The target is an HPt domain-containing protein from Blautia.

Target sequence: MRQRLMDAGINVDTGISRFMGNEGLFLKFLGKFLQDTNFAGLAEAVKKQDVEEAFRCAHTLKGVCGNLSMDELYKLVSVQTEFFREGNIQEGADMMEKVSAVYGRVKEAIEETLP

Starting minibinder sequence: MNVFERFKAQMEAIIARIPDPELARLLRLAMETFHAAGLEIEDPEDREGHLNAFVAYSRWELAQVEREEAAQ

Folding the sequences together gives this model.
């Protein structure tokens, strides 16, 4: 369980610490990520070349990743957010393959860990 | 109202509606931890995003709790 999450770039110890050491609450909030729509919104905005919406979705996803200690995804989306903030839709879009791959690994790890 | 005052007001409103006192206690403790973490974030936009994301997920938890209460 712990190692599977860590292999997906989730800092489990930091995540649990944010929830006052309550692993159950951390895992409950981690499970909500499976229904989070910010990545889908980001992907749609990039497809439409809507840099304002891409920024909004990426910036929100960054906040969620930070809250849940998804360190690997957080680093990628942080860079991507800055490209969109600057209006640089192409550089942000160029990151989507890598962002999508890490996002998928995170979701798979959570699905395998939760009952 | 500054970002921390808004965060606390939003979280207190959510917590007040949670009927399970143990969940309410745990969310209040987590609120304090996320407040402390926010104090360490220097970028105002990152700080606000961090706090807003926690509020959003806490609202989701409340909505789930309210659904379960209605089903009993």
């Amino acid at each position: 369980m712990r190692q599977r999450l860590m292999d997906a770039g989730i800092n489990v110890d930091t995540g649990i610490s944010r929830f006052m050491g309550n692993e159950g609450l951390f895992l409950k909030f981690l499970g909500k990520f499976l229904q989070d729509t910010n990545f889908a919104g980001l992907a749609e905005a990039v497809k439409k070349q809507d840099v304002e919406e891409a920024f909004r979705c990426a910036h929100t996803l960054k906040g969620v990743c930070g809250n849940l200690s998804m360190d690997e995804l957080y680093k990628l989306v942080s860079v991507q957010t800055e490209f969109f903030r600057e209006g640089n839709i192409q550089e942000g879009a160029d990151m989507m393959e890598k962002v999508s791959a890490v996002y998928g690994r995170v979701k798979e790890a959570i699905e395998e860990t939760l009952p | 109202m500054n970002v921390f005052e808004r965060f606390k007001a939003q979280m207190e409103a959510i917590i007040a509606r949670i009927p399970d006192p143990e969940l309410a206690r745990l969310l209040r403790l987590a609120m304090e931890t996320f407040h402390a973490a926010g104090l360490e974030i220097e970028d105002p936009e990152d700080r606000e995003g961090h706090l807003n994301a926690f509020v959003a997920y806490s609202r989701w938890e409340l909505a789930q709790v309210e659904r379960e209460e209605a089903a009993q």

All structures and binding effects described here are computed rather than measured, and may be in error.

The starting design serves as the first reference. The substitution Glu61Trp replaces a glutamate in binder helix 3 that lies against target Lys28 and Lys32 and forms salt bridges with them. Against the reference, this variant is predicted to lose heavily on affinity, and it is set aside. No reliable bound structure emerges. A bulky, neutral indole is probably a poor substitute for a carboxylate beside these positively charged side chains.

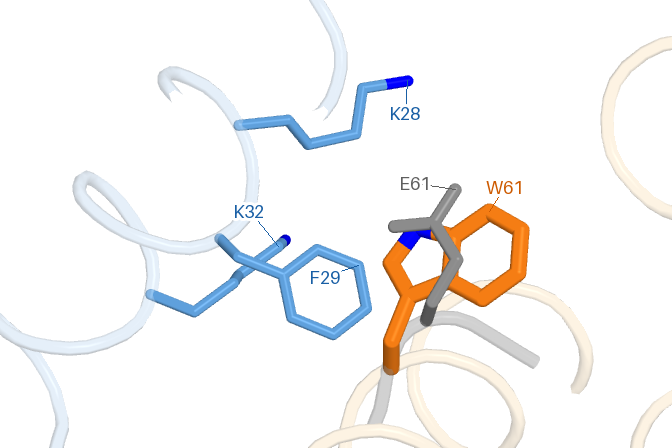
Glu61Trp, with the old side chain in gray, the new one in orange, and target Lys28, Phe29 and Lys32 in blue. In every panel, a dashed line is a polar contact in that particular model; the text counts only contacts that most of the models share.

Leu26Gly removes a side chain in binder helix 2 that rests on target Asn22. Predicted affinity improves greatly, and the variant becomes the reference. Gly26 only grazes target Asn22 and Leu25. Farther off, binder Asp46 gains a hydrogen bond to target His59 and a salt bridge to target Arg85, while binder His50 meets target Gly63 and binder Tyr57 leaves target Phe33. The leucine may have crowded a polar target loop, so that its removal lets the binder settle differently.

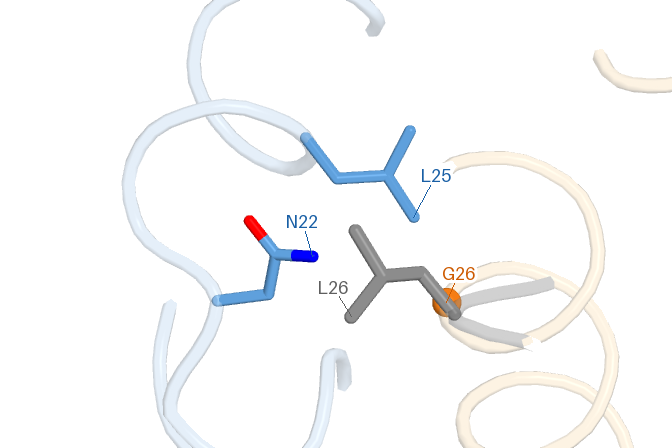
Leu26Gly beside target Asn22 and Leu25.

Tyr57Phe removes the hydroxyl from a tyrosine in binder helix 3 that lies among target Phe29, Lys32, Val64 and Leu68 and hydrogen-bonds to target Asp36. In short, the prediction is far worse, and tyrosine stays. The variant cannot be placed on the target with confidence. Since phenylalanine preserves the ring, the hydroxyl's bond to the aspartate is the likely missing element.

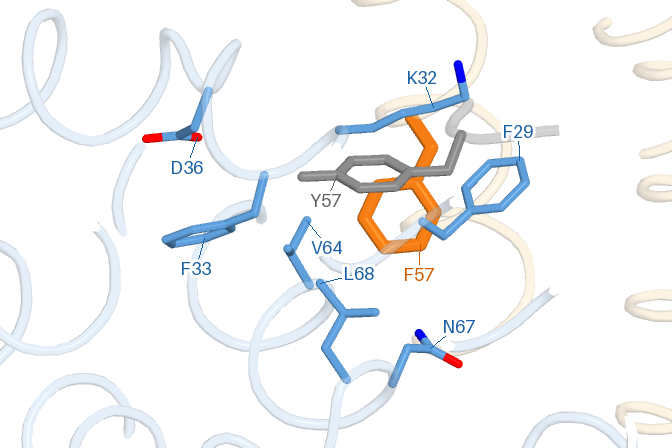
Tyr57Phe among target Phe29, Lys32, Asp36, Val64 and Leu68.

Glu45Asp shortens an acidic side chain in binder helix 3 that forms a salt bridge with target Arg85. The variant roughly ties with the reference on predicted affinity and is not carried forward. Asp45 keeps the salt bridge, although binder Asp46 loses its hydrogen bond to target His59. The long, flexible arginine can apparently reach either acid.

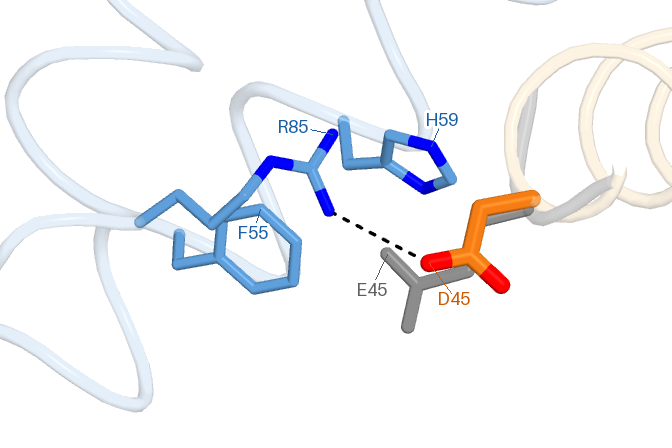
Glu45Asp with target Phe55, His59 and Arg85.

Thr33Val exchanges a hydroxyl for a methyl group in binder helix 2, where the threonine sits against target Arg18 and Met20. Computed affinity falls sharply, and the reference is unchanged. The modelled complex is too uncertain to interpret. The two residues have nearly the same shape, which suggests that polarity matters at this position.

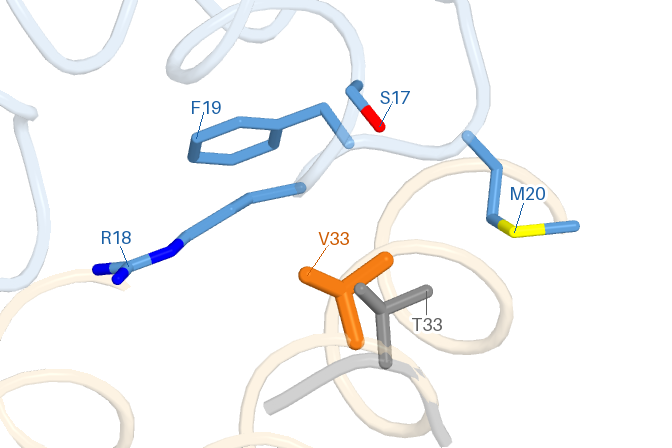
Thr33Val laid onto the reference pose, with target Ser17, Arg18, Phe19 and Met20.

Trp60Phe reduces an aromatic side chain in binder helix 3 that spans target Lys32, Gln35 and Asp36. The predicted effect is, in a word, neutral, and tryptophan is retained. Of these target residues, Phe60 touches only Lys32, while binder Tyr57 regains contact with target Phe33. The wider reach of the indole seems to add little.

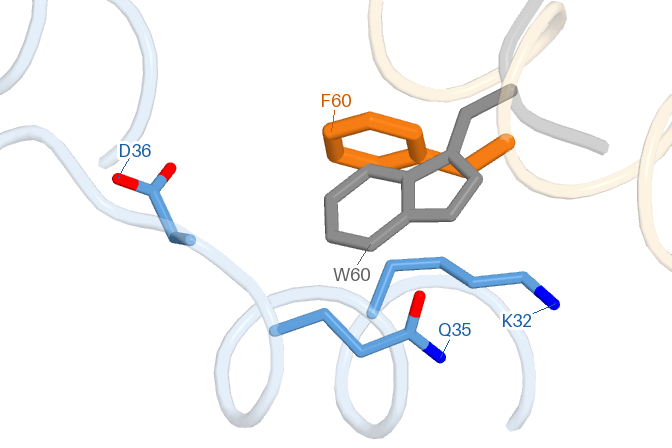
Trp60Phe beside target Lys32, Gln35 and Asp36.

Asp46His replaces an aspartate in binder helix 3 that hydrogen-bonds to target His59 and forms salt bridges with target Lys62 and Arg85. The variant trails the reference by a wide margin in predicted affinity and is dropped. It yields no dependable binding geometry. Histidine is larger and lacks the negative charge that this basic patch probably favors.

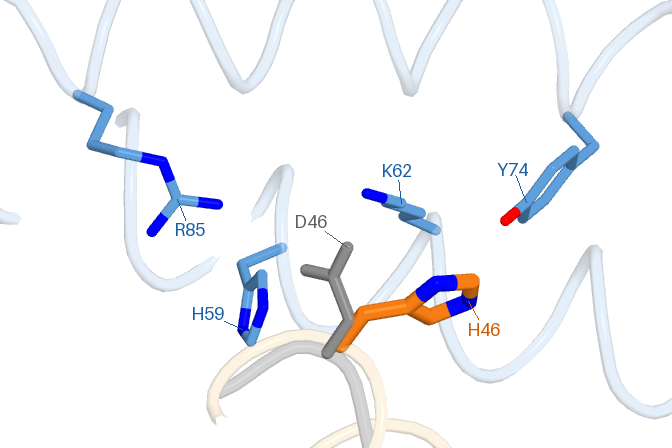
Asp46His laid onto the reference pose, with target His59, Lys62, Tyr74 and Arg85.

Leu23Phe enlarges a residue in binder helix 2 that makes only glancing contact with target Leu25. Modelled affinity worsens greatly, so leucine is kept. The variant's placement on the target is uncertain. So marginal a contact does not explain the loss, though the rigid ring might crowd the target or disturb the binder's own packing.

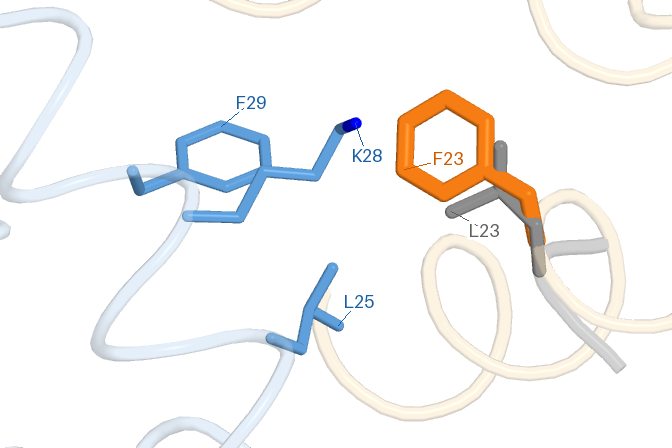
Leu23Phe near target Leu25, Lys28 and Phe29.

Glu61Asp keeps the charge but shortens the side chain in binder helix 3 that pairs with target Lys28 and Lys32. Put briefly, the prediction is much worse, and glutamate stays. Asp61 bridges only to target Lys32, and the binder shifts. New contacts form elsewhere, but binder Leu27, Leu29 and Ala30 part from target Phe29, Met20 and Phe19, respectively, and binder Glu45 approaches the like-charged target Glu82. Position 61 appears to need glutamate's reach as well as its charge.

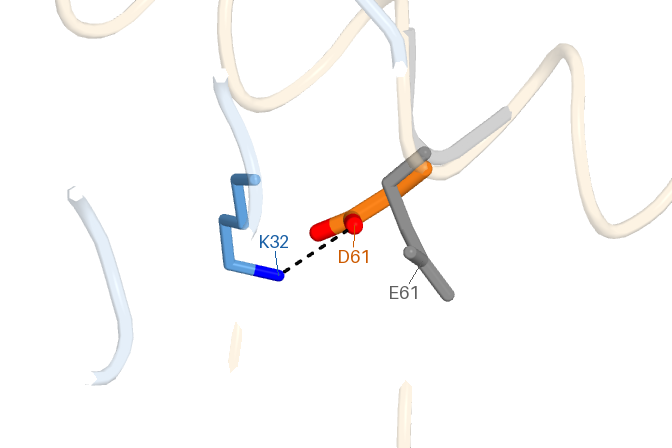
Glu61Asp with target Lys32, the reference binder laid onto the variant's pose.

Ala37Gln introduces a longer, polar side chain into binder helix 2, where the alanine has no consistent target contact in the reference. The variant wins on predicted affinity and becomes the reference, carrying Gly26 with it. Gln37 lies along target Arg18 and hydrogen-bonds to it. This interaction apparently outweighs losses elsewhere, as binder Asp46 releases target His59 and Arg85, and binder His50 leaves target Gly63.

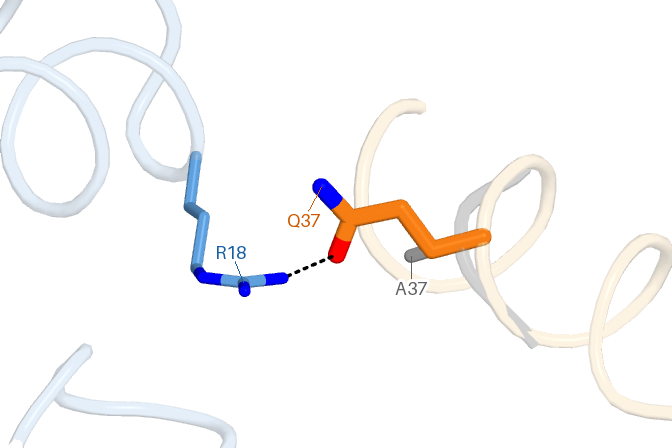
Ala37Gln beside target Arg18.

Asp46Tyr places an aromatic ring in binder helix 3, where the aspartate now pairs only with target Lys62. Predicted affinity drops steeply, and the substitution is discarded. No well-defined complex is obtained. Loss of the salt bridge is a plausible cause, perhaps compounded by the bulk of the ring.

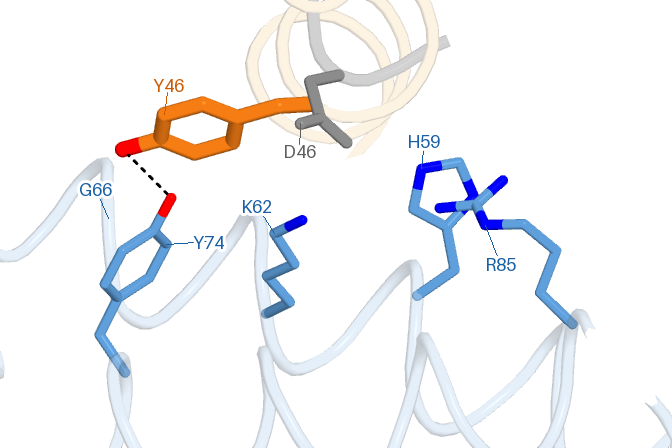
Asp46Tyr with target His59, Lys62, Gly66, Tyr74 and Arg85.

Thr33Ile puts a larger, nonpolar residue at the site in binder helix 2 that touches target Arg18 and Met20. The computed verdict is far worse, and the reference stands. The binder finds no convincing position on the target. As with valine, a branched hydrocarbon seems ill suited to a site close to the target's polar backbone.

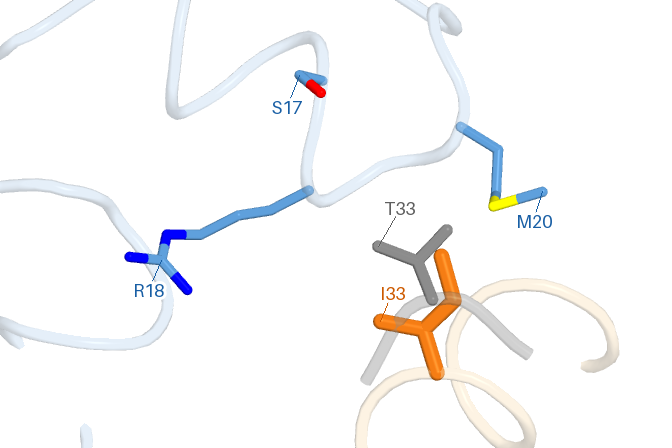
Thr33Ile beside target Ser17, Arg18 and Met20.

Thr33Ser keeps the hydroxyl and removes the methyl group of the same binder threonine, which rests on target Arg18 and Met20. The variant beats the reference on predicted affinity and replaces it. Ser33 still touches target Met20 and now hydrogen-bonds to the backbone of target Arg18. Binder Gln37 also gains a bond to that backbone, and binder His50 meets target Gly66, while a backbone hydrogen bond between binder Glu45 and target His59 is lost. Without the methyl, the hydroxyl can probably approach the target more closely, in an interaction that neither valine nor isoleucine can offer.

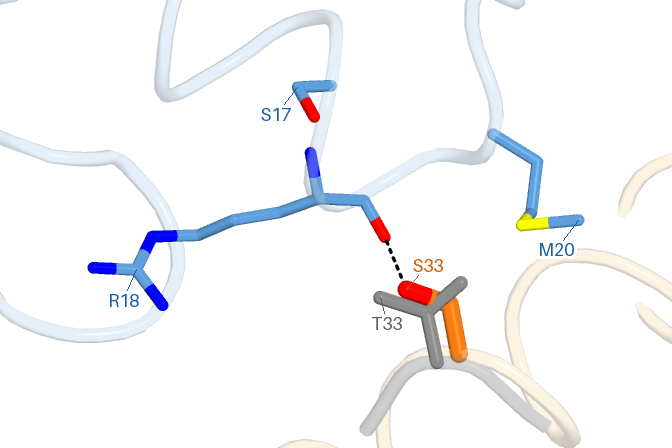
Thr33Ser beside target Ser17, Arg18 and Met20.

Pro19Lys alters a binder loop residue that has no persistent contact with the target. Predicted affinity is essentially maintained, and proline is kept. The lysine does not engage the target either, so the position is probably too remote for the added charge to matter.

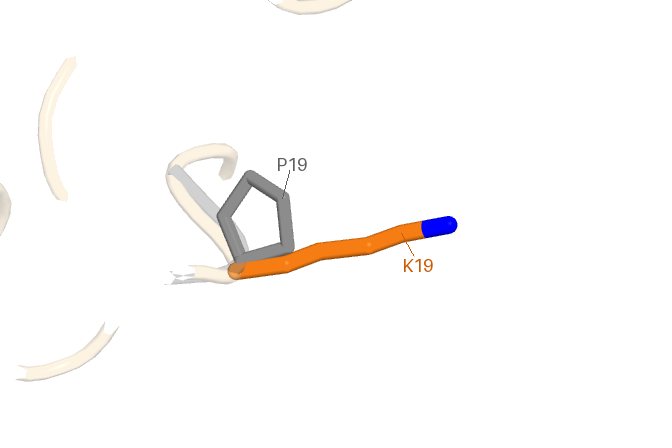
Pro19Lys, with no target residue near enough to be drawn.

Leu29Ile moves the branch point of a side chain in binder helix 2 that leans on target Met20. The prediction is best summed up as neutral, and leucine remains. Ile29 keeps the methionine contact, while binder Tyr57 gains packing against target Asp36 and binder Ala30 loses contact with target Phe19. The flexible methionine seems to accommodate either hydrophobic isomer.

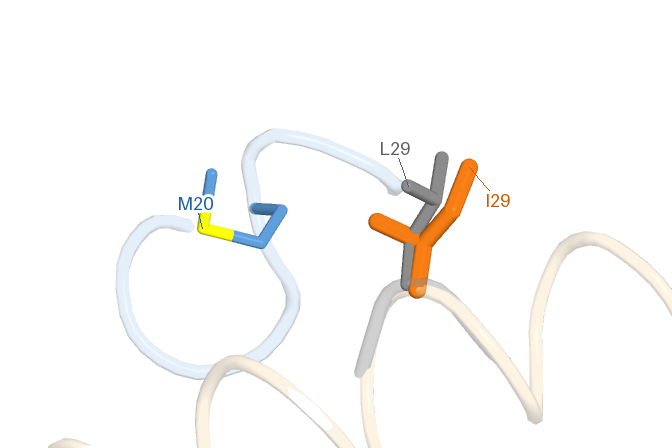
Leu29Ile beside target Met20.

Phe34Tyr adds a hydroxyl to a ring in binder helix 2 that nestles against target Arg18, Phe19 and Asn67. Against the reference, the variant loses on predicted affinity and is not adopted. Tyr34 preserves these contacts and hydrogen-bonds to the backbone of target Asn67, and binder Ala53 and Tyr57 gain some packing. However, binder Gln37 loses its bond to the backbone of target Arg18, and binder His50 leaves target Gly66. Making room for the hydroxyl may cost more than its hydrogen bond returns.

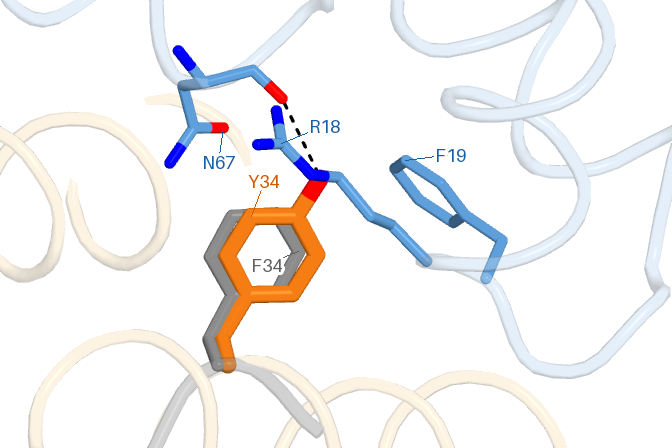
Phe34Tyr among target Arg18, Phe19 and Asn67.

Tyr57Trp enlarges the aromatic residue in binder helix 3 that now contacts target Phe29, Lys32 and Val64 and hydrogen-bonds to target Asp36. Computed affinity worsens greatly, and tyrosine is retained. Trp57 touches the same packing partners but makes no bond to the aspartate. Binder Gln37 also loses its bond to the target backbone, and binder His50 and Trp60 part from target Gly66 and Asp36, respectively. Together with the phenylalanine variant, this suggests that aromatic packing is insufficient without a suitably placed hydroxyl.

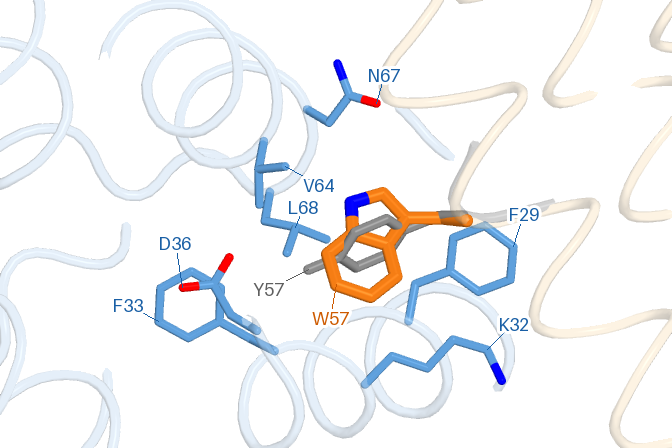
Tyr57Trp among target Phe29, Lys32, Asp36 and Val64.

Asp46Gln puts a neutral amide in place of the carboxylate in binder helix 3 that pairs with target Lys62. In brief, the predicted result is far worse, and aspartate stays. Gln46 has no stable partner on the target, and the binder moves. Binder Ser33 comes to rest on target Arg18, but binder Leu27, Gln37 and His50 lose their respective contacts with target Leu25, the Arg18 backbone and Gly66. With histidine and tyrosine also faring poorly, the likely requirement is negative charge, for which polarity alone cannot substitute.

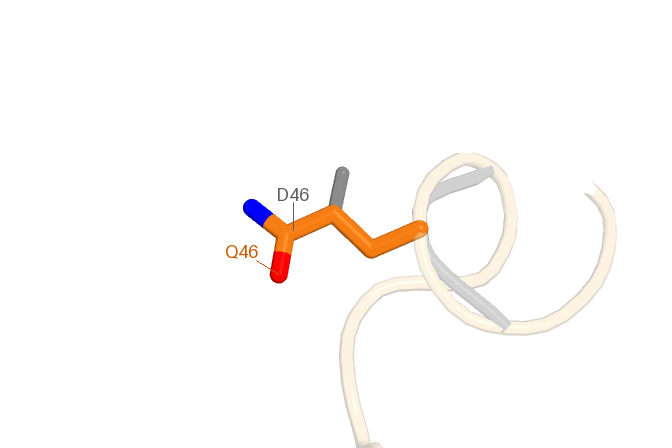
Asp46Gln, with the reference binder laid onto the variant's pose and no target residue near enough to be drawn.

Trp60Glu puts an acid in place of the indole in binder helix 3 that covers target Lys32, Gln35 and Asp36. The variant is about level with the reference on predicted affinity and is not carried forward. Glu60 touches only target Lys32, without forming a salt bridge. Binder Gln64 loses its hydrogen bond to that lysine, while binder Tyr57 gains packing against target Phe33 and Asp36. These changes may offset one another, and the position again appears tolerant.

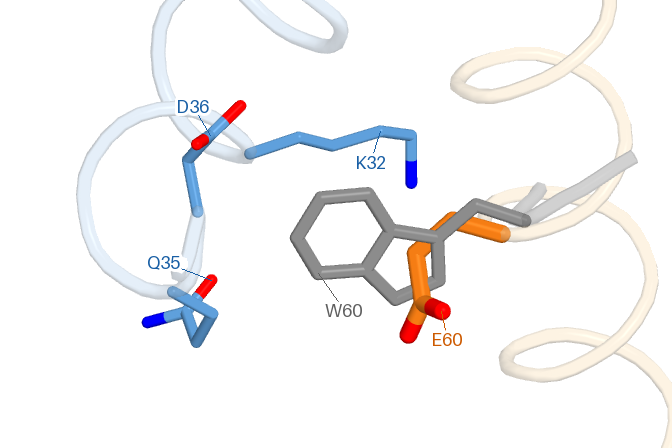
Trp60Glu beside target Lys32, Gln35 and Asp36.

The best design of the series combines Leu26Gly, Thr33Ser and Ala37Gln. Its interface is modelled with confidence, and it is predicted to bind far better than the starting design.

Final sequence: MNVFERFKAQMEAIIARIPDPELARGLRLAMESFHAQGLEIEDPEDREGHLNAFVAYSRWELAQVEREEAAQ

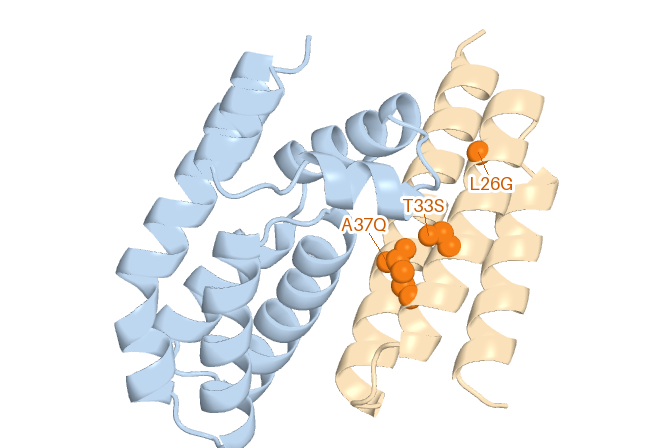
The whole final complex, with the target in pale blue, the binder in pale orange and the side chains that differ from the start as orange spheres.

The predictions favor a binder that presents two helices, with hydrophobic packing flanked by closely fitted polar groups. On binder helix 3, the most sensitive positions tested are Asp46, Tyr57 and Glu61. They call, respectively, for a negative charge facing target Lys62, a ring on target Phe29 and Val64 whose hydroxyl reaches target Asp36, and an acid long enough to engage target Lys28 and Lys32. Binder His50, Ala53 and Phe54 also line the modelled interface, though their preferences are untested.

On binder helix 2, the predictions favor glycine over leucine at position 26, near target Asn22, along with a small hydroxyl-bearing residue at 33 and a glutamine at 37 to hydrogen-bond with target Arg18. Phenylalanine is preferred to tyrosine at 34, against target Phe19. There is latitude at binder positions 19 and 60, and the models accept either acid at 45 and either leucine or isoleucine at 29. They disfavor removing the charge at 46 or 61, shortening the acid at 61, exchanging Tyr57 for phenylalanine or tryptophan, and placing a branched hydrocarbon at 33 or a phenylalanine at 23.